Tuning a nanobody against the histidine utilization repressor

The starting design was a 120-residue nanobody modelled against the strands and adjoining loops of the GntR-type helix-turn-helix domain of the Pseudomonas aeruginosa histidine utilization repressor. All structures and outcomes described here were computed, and remain plausible predictions untested by experiment.

Target sequence: APLYARVKQMIVSQIQSGAWPPHHRVPSESELVSQLGFSRMTINRALRELTSDGLLVRMQGVGTFVAEP

Starting nanobody: QVQLVESGGGMVQPGGSLRLSCAASGFIVRDYRMSWVRRAPGKGPEWVSDISSRGGSTYYADSVKGRFTISRDNAKNTLYLQMNSLKPEDTALYYCVKLTFDGGKGSASWGQGTQVTVSS

Co-folded model of the target and the binder:
């Protein structure tokens, strides 16, 4: 699987398992780069796609959060 | 309707302390995730801290952990940021931010900010 898809799968699993409940703050791009070792472009793409899919909500200047179901 | 009025900023020497307040009206602070975000000269917004709704779980950026404490007083409908061991790099305009979630969309309501200047 493409690297960005593996990042998406990790995030989705955290949401589905309940480890990241609704409104949970998703780690920043920098934190995810550090924690997972993927490029910023890879992490950014994963977050953008999950936000577009409605699973995450991005609040510019504040952060990214798990959406309500 | 929704208003967020920050206060408590000022000029302080390195190592000093300040407590920021954010008086909220038009909503109940306890019911929302609330954040402090700062903007240093020439830089974009940097998240500092937030406190979750109801349960009050607190979260901090690595750069402020151990020095800053977010809290709220539900009776006064007010959010606080206690800032200790201040450093010149903490100089910024500090904003109180209300976070609202609505299905797949979120929004943020910002105050006008209070200036913190840490300088010898």
């Amino acid at each position: 699987a493409p690297l960005y898809a593996r990042v998406k799968q990790m995030i989705v699993s955290q949401i589905q398992s309940g480890a990241w409940p609704p409104h949970h703050r998703v780690p920043s791009e920098s934190e995810l780069v550090s924690q997972l070792g993927f490029s910023r472009m890879t992490i950014n793409r994963a977050l953008r796609e999950l936000t577009s899919d409605g699973l995450l909500v991005r609040m510019q200047g504040v952060g990214t959060f798990v959406a309500e179901p | 309707q929704v208003q967020l009025v920050e206060s408590g900023g000022g000029m302080v020497q390195p190592g000093g302390s300040l407590r920021l307040s954010c008086a909220a009206s038009g909503f109940i602070v306890r019911d929302y995730r609330m954040s402090w975000v700062r903007r240093a000269p020439g830089k974009g917004p940097e998240w500092v801290s937030d406190i979750s709704s109801r349960g009050g779980s607190t979260y901090y950026a690595d750069s402020v952990k151990g020095r800053f404490t977010i809290s709220r007083d539900n009776a006064k409908n007010t959010l606080y940021l206690q800032m200790n061991s201040l450093k010149p790099e903490d100089t910024a305009l500090y904003y109180c931010v209300k976070l609202t979630f609505d299905g797949g969309k979120g929004s943020a309501s910002w105050g006008q900010g209070t200036q913190v200047t840490v300088s010898s």

Residues are numbered sequentially along each chain, without an antibody numbering scheme. From the binder's CDR3 loop, L99 and F101 covered target M59 and F65, while R33 in CDR1 reached target H23 and F65. Framework residues V37, P45 and W110 gathered around target G61 and V62. Target R25 lay against binder W47 and formed a salt bridge with binder D50, and binder D62 sat near the like-charged target E31. Each mutant carried substitutions in the best nanobody so far, called the parent.

The first mutant, F101->W, enlarged a CDR3 ring that touched target H23, M59, F65 and E68. Its predicted effect on binding was neutral. Tryptophan kept all of these contacts except E68, and binder D50 lost its salt bridge. The larger ring apparently offered no net advantage, and the parent stayed.

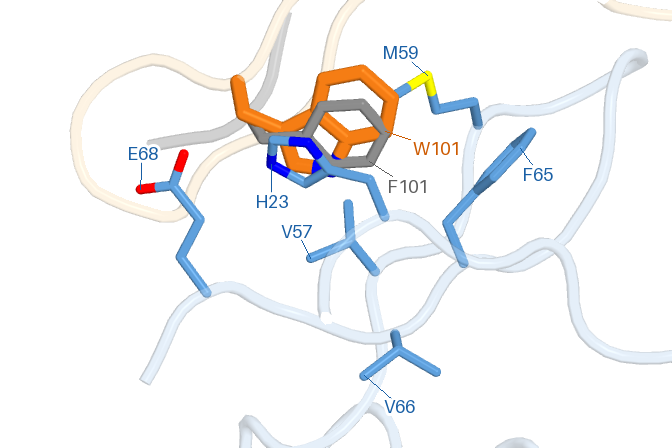
F101->W beside target H23, M59 and F65, with the old side chain gray, the new one orange and target residues blue. Each close-up shows one of several predicted models, with close polar atoms joined by dashes; some don't hold up in repeat predictions, and the text doesn't count them.

F101->Y added a hydroxyl to the same ring, amid target H23, M59, F65 and E68. The substitution was predicted to be affinity-reducing. Tyrosine traded target E68 for V57, while binder R33 and D50 settled against target H23 and F65, respectively. Added contacts need not help, and the cost of partly burying a hydroxyl may have outweighed them.

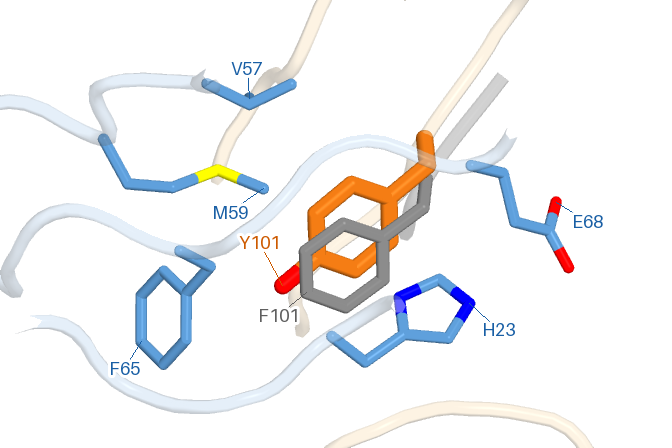
F101->Y with target H23, V57, M59, F65 and E68.

F101->L replaced the ring lying over target M59 and F65 with a smaller aliphatic side chain. Following this change, modelled binding was essentially unaltered. Leucine touched only target H23 and F65, but its backbone hydrogen-bonded to H23. Binder V37 and the W47 backbone also engaged target G61, while binder R33 approached the like-charged target R25. Gains and losses perhaps balanced, suggesting that nonpolar character mattered more than aromaticity.

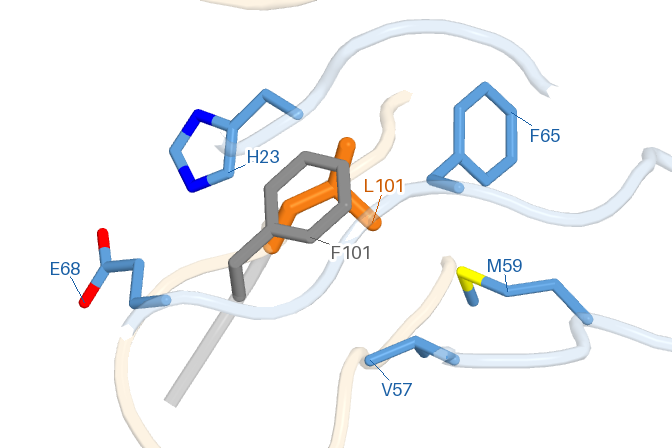
F101->L with target H23, M59 and F65.

D102->Y changed a CDR3 aspartate that had no stable contact with the target. When it was introduced, predicted binding improved, and this mutant became the parent. Tyrosine only grazed target E68, and the salt bridge from binder D50 disappeared, so the contacts hardly explained the gain. Removing a negative charge near the acidic E68 was a plausible cause.

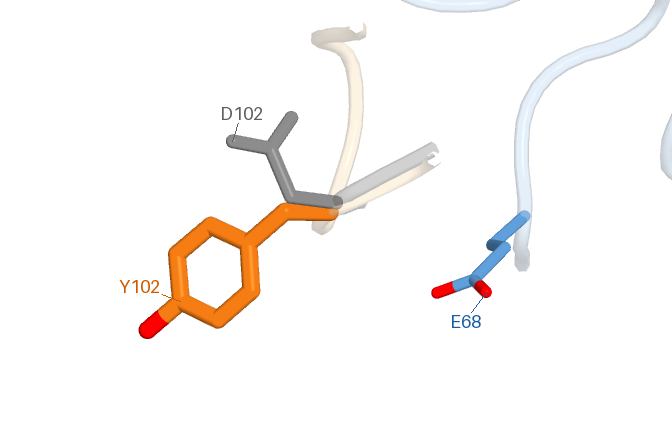
D102->Y with target E68.

F101->W + Y102->V + G103->K altered the CDR3 ring on target M59 and F65 along with two neighbors that brushed target E68, with G103 also skimming A67. The computed effect was strongly unfavorable for binding. Tryptophan held target H23, M59 and F65, but valine and lysine found no lasting partner, although binder D50 regained its salt bridge. Losing touch with the target's C-terminal end may have contributed, but no single substitution could be blamed.

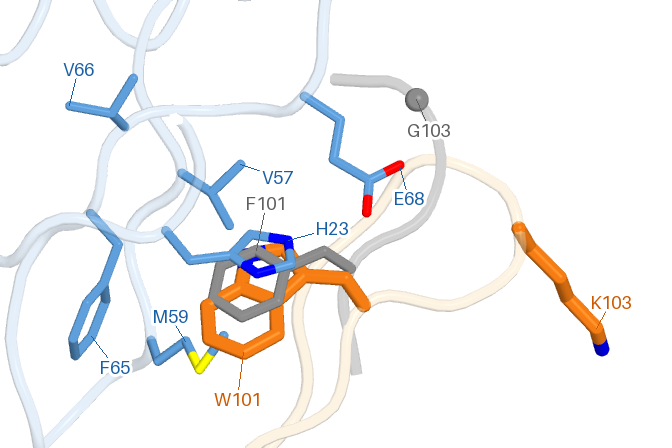
F101->W and G103->K with target H23, M59, F65 and E68.

A108->T enlarged a CDR3 residue in light contact with target M59 and V62. It was predicted to be affinity-neutral. Threonine rested more fully on M59 and the binder's D50 salt bridge returned, but binder V37 lost target V62. This looked like an even exchange, and the parent was retained.

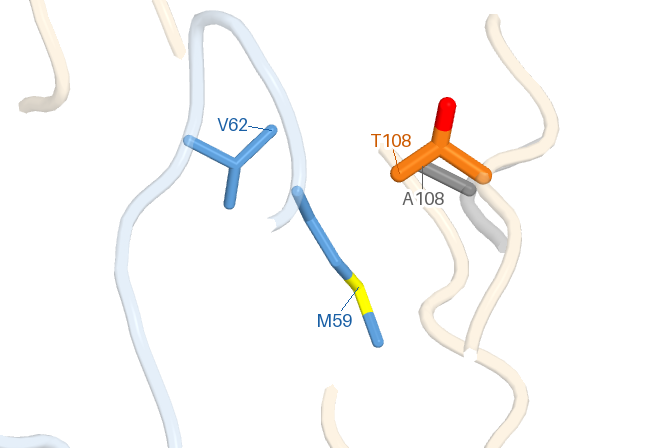
A108->T with target M59 and V62.

R33->Y + T100->D + A108->P spanned CDR1 and CDR3. The arginine had hydrogen-bonded to the target H23 backbone and leaned on F65, while T100 skimmed target M59 and A108 skimmed M59 and V62. Following these substitutions, predicted binding was about the same. Tyrosine lay against H23 and F65 without the hydrogen bond, proline pressed on M59, and aspartate remained peripheral. The binder again recovered the D50 salt bridge and lost the V37 contact, so opposing effects may have cancelled.

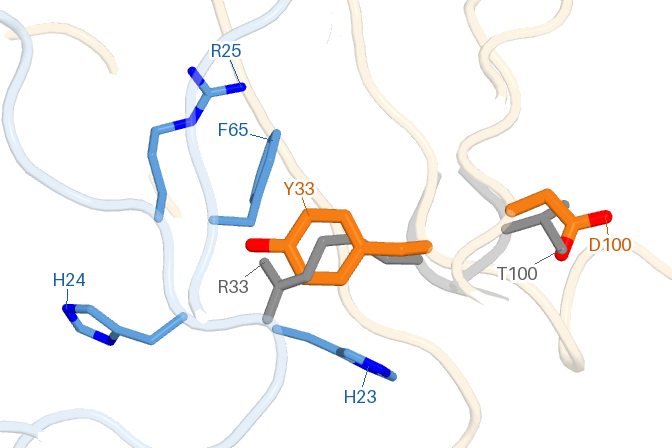
R33->Y and T100->D with target H23, H24, R25 and F65.

F101->R put a positive charge in place of the ring touching target H23, M59, F65 and E68. When it entered the parent, predicted binding declined sharply. The complex could not be placed reliably, so no new contacts could be trusted. A charged group was probably poorly suited to this largely nonpolar patch, even with a glutamate at its edge.

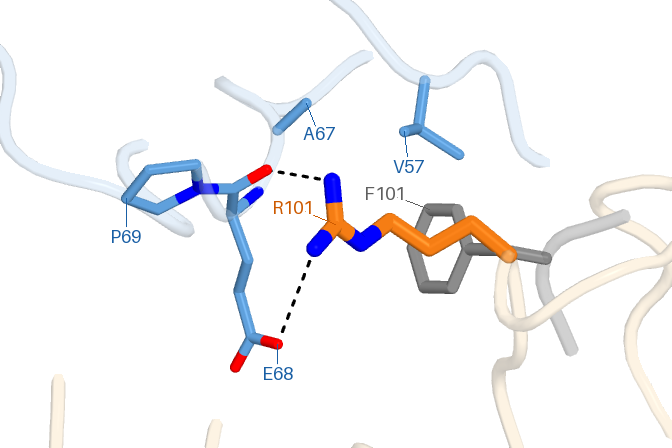
F101->R, with the parent overlaid on the new pose and target V57, A67, E68 and P69 drawn.

F101->W was tried again, replacing the ring on target H23, M59, F65 and E68 in a parent that now carried Y102. Its predicted effect was unfavorable for binding. Tryptophan exchanged target E68 for V57, and binder D50 regained its salt bridge. The same substitution had been neutral beside D102, so two bulky neighbors may have been harder for the loop to accommodate.

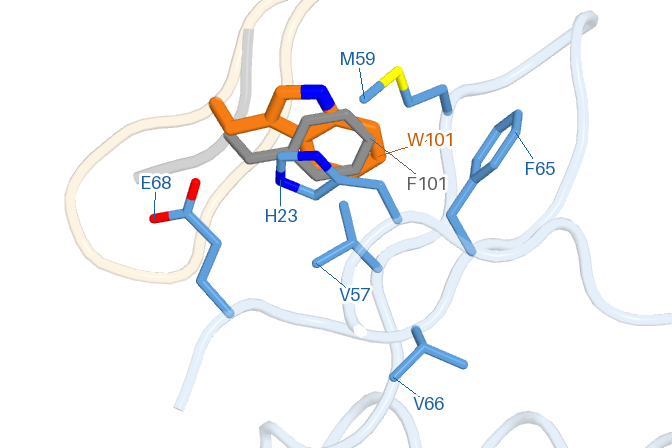
F101->W with target H23, V57, M59 and F65.

G104->F added a ring where a CDR3 glycine passed lightly over target G54, L56, V57 and A67. The change was computed to be affinity-reducing. Phenylalanine engaged only G54, binder V37 lost target V62, and binder D62 moved away from target E31. Glycine's small size or backbone freedom probably let the loop lie close, whereas a ring shifted the fit.

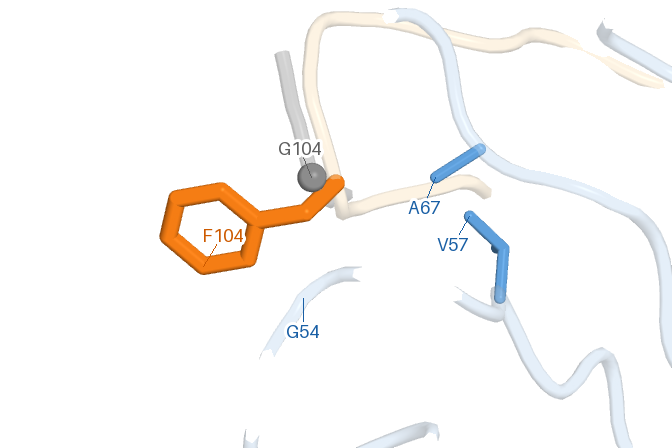
G104->F with target G54, V57 and A67.

V97->L + G103->Y + A108->F enlarged three CDR3 residues with glancing contacts: V97 to target V62, G103 to target A67 and E68, and A108 to target M59 and V62. Following these changes, modelled binding was reduced. Leucine and tyrosine stayed marginal, while phenylalanine settled on V62. Binder V37 and W110 lost that valine, and binder P45 lost target G61, although binder D50 and Y59 gained contacts with target R25. The added bulk seemed to pry the framework from the target.

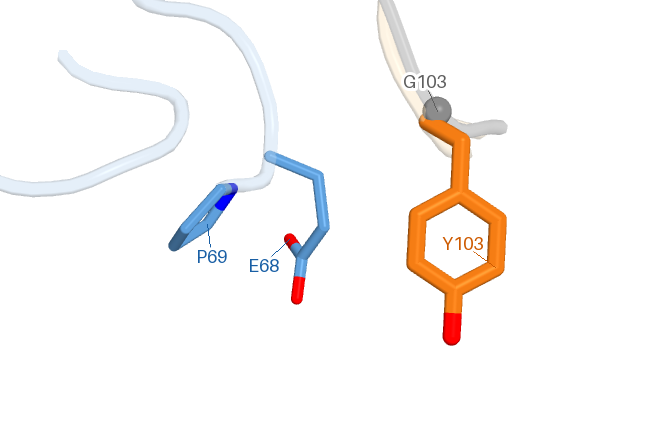
G103->Y with target E68 and P69.

R33->K kept the charge of the CDR1 residue that touched target F65 and hydrogen-bonded to the H23 backbone. When it was introduced, predicted binding improved, giving a new parent with K33 and Y102. Lysine gave up the hydrogen bond and lay against both H23 and F65. Its slimmer end may have fitted this space more easily than arginine's broad guanidinium group.

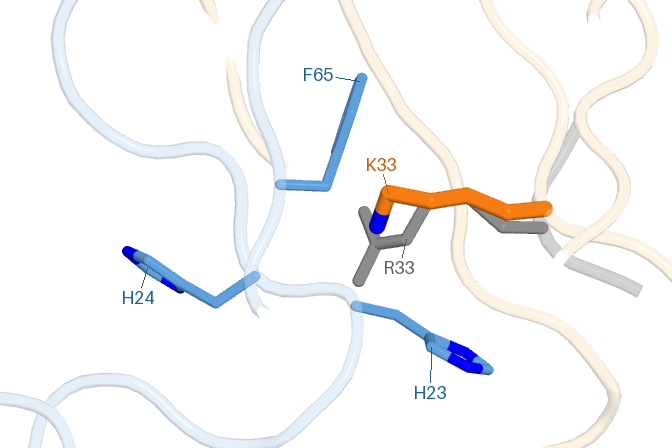
R33->K with target H23, H24 and F65.

K33->R + S57->N + G103->R changed the lysine on target H23 and F65, a CDR2 serine with no stable contact, and the glycine skirting target V57, A67 and E68. The predicted effect was unfavorable for binding. Binder R33 recovered its hydrogen bond, R103 formed one to the target P69 backbone, and binder W47 reached target V62, while the asparagine stayed free. Undoing the helpful lysine substitution was a likely contributor, though this mutant did not isolate it.

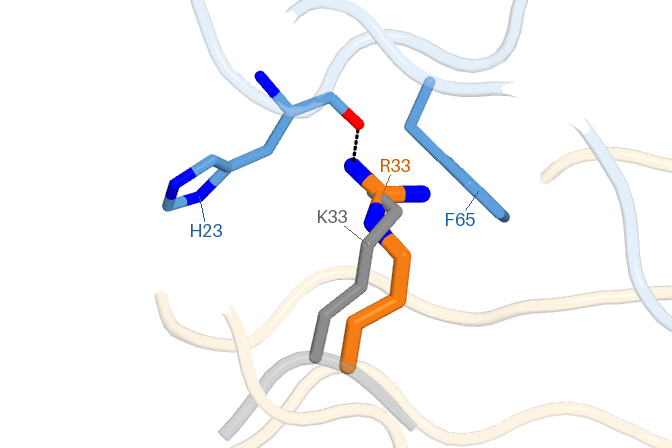
K33->R with target H23 and F65.

D31->N + G103->R + A108->T changed a CDR1 aspartate with no steady partner, the glycine near target V57, A67 and E68, and the alanine near target M59 and V62. The combination was predicted to be slightly affinity-enhancing and became the parent. Asparagine remained free, arginine brushed E68, threonine rested on M59, and binder F101 gained target V57. Closer packing and a more positive charge near E68 may both have helped. A108->T alone had been neutral in an earlier parent, and the credit belonged to the set.

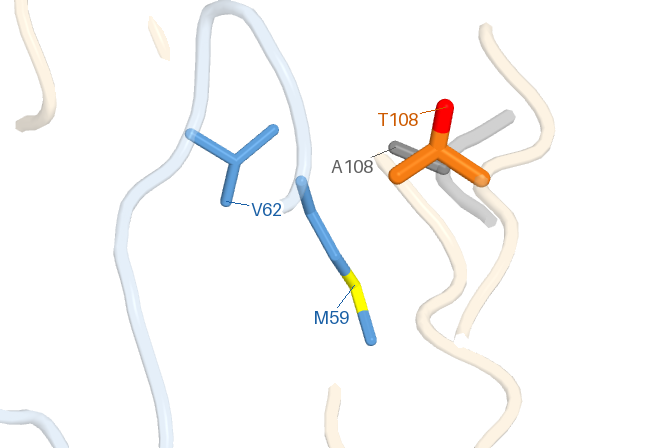
A108->T with target M59 and V62.

Y102->K replaced the CDR3 tyrosine that grazed target E68. Following the swap, computed binding was essentially unaltered, and tyrosine was kept. Lysine made the same faint contact. This supported the idea that the earlier gain here came more from losing aspartate than from acquiring a ring.

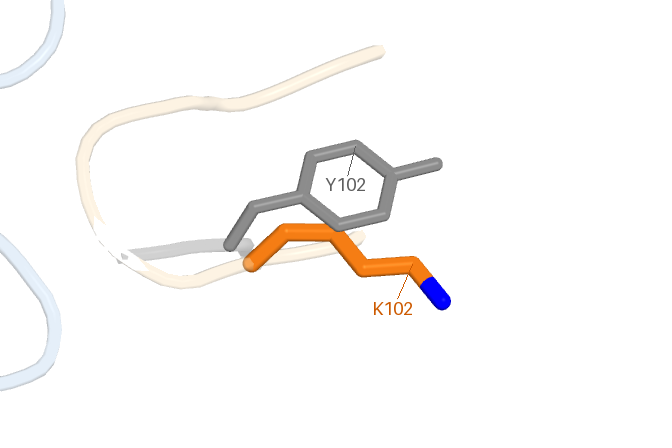
Y102->K, with no target residue near enough to be drawn.

K33->Y + T100->Q + Y102->H replaced the lysine on target H23 and F65 and two CDR3 residues that lightly touched target M59 and E68, respectively. With these in the parent, predicted binding declined. All three kept similar contacts, and binder R103 gained a hydrogen bond to the target P69 backbone. The contacts did not explain the decline.

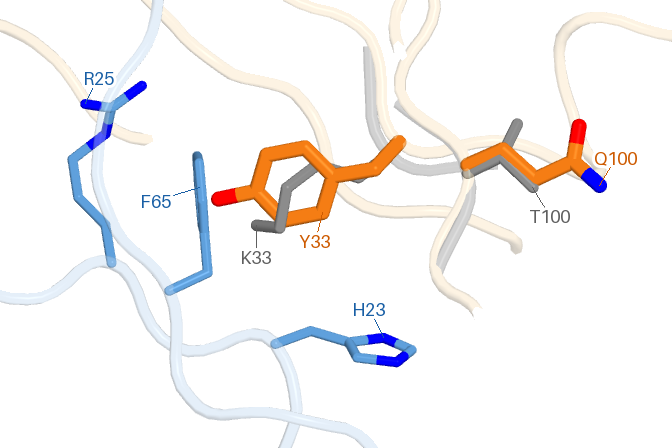
K33->Y and T100->Q with target H23, R25 and F65.

L99->V + K105->M + S107->I shortened the CDR3 leucine nestled among target M59, V62 and F65, and changed two residues that skimmed target V57 and M59, respectively. The predicted effect was strongly unfavorable for binding. Valine reached only M59, while methionine and isoleucine remained peripheral. Binder K33, V37 and F101 also lost target H23, V62 and V57, respectively. Shortening a central side chain probably loosened its surroundings, although L99->V was never tested alone.

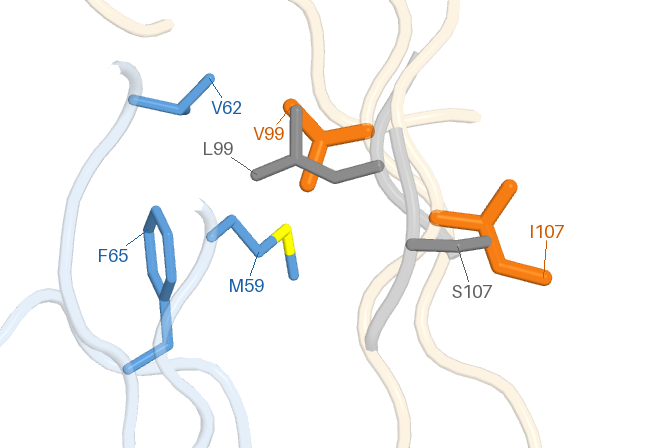
L99->V and S107->I with target M59, V62 and F65.

The best design carried D31->N + R33->K + D102->Y + G103->R + A108->T. It was predicted to bind far better than the starting nanobody, with a confidently modelled interface that included the salt bridge from binder D50 to target R25.

Final nanobody: QVQLVESGGGMVQPGGSLRLSCAASGFIVRNYKMSWVRRAPGKGPEWVSDISSRGGSTYYADSVKGRFTISRDNAKNTLYLQMNSLKPEDTALYYCVKLTFYRGKGSTSWGQGTQVTVSS

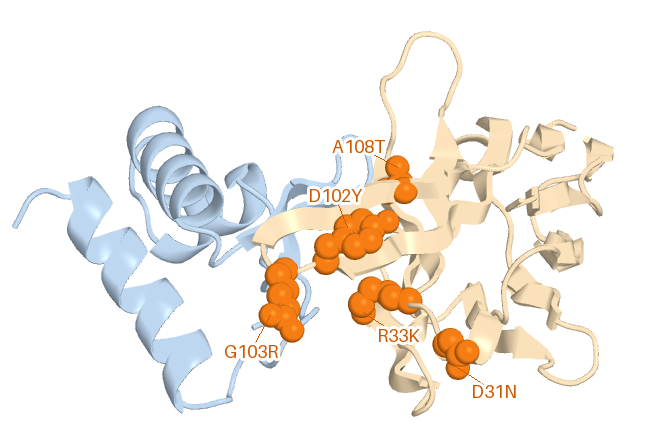
The final complex, with the target pale blue, the binder pale orange and side chains that differ from the start shown as orange spheres.

The predictions favored a binder that covered the target's V57, M59, V62 and F65 with well-fitted nonpolar side chains: leucine at 99 and phenylalanine at 101, with a modest residue such as threonine at 108. They preferred lysine to arginine at binder position 33, against target H23 and F65. Binder V37, P45 and W110 cradled target G61 and V62, while binder W47 and D50 met target R25, though that salt bridge came and went without tracking the outcomes. Near target E68, tyrosine or lysine suited binder position 102, and arginine was accommodated at 103. The predictions argued against aspartate at 102, arginine or tyrosine at 101, tryptophan at 101 beside Y102, and a large ring in place of G104. Less certainly, since the evidence came from combined substitutions, they also disfavored shortening L99 or adding CDR3 bulk that displaced the framework from the target.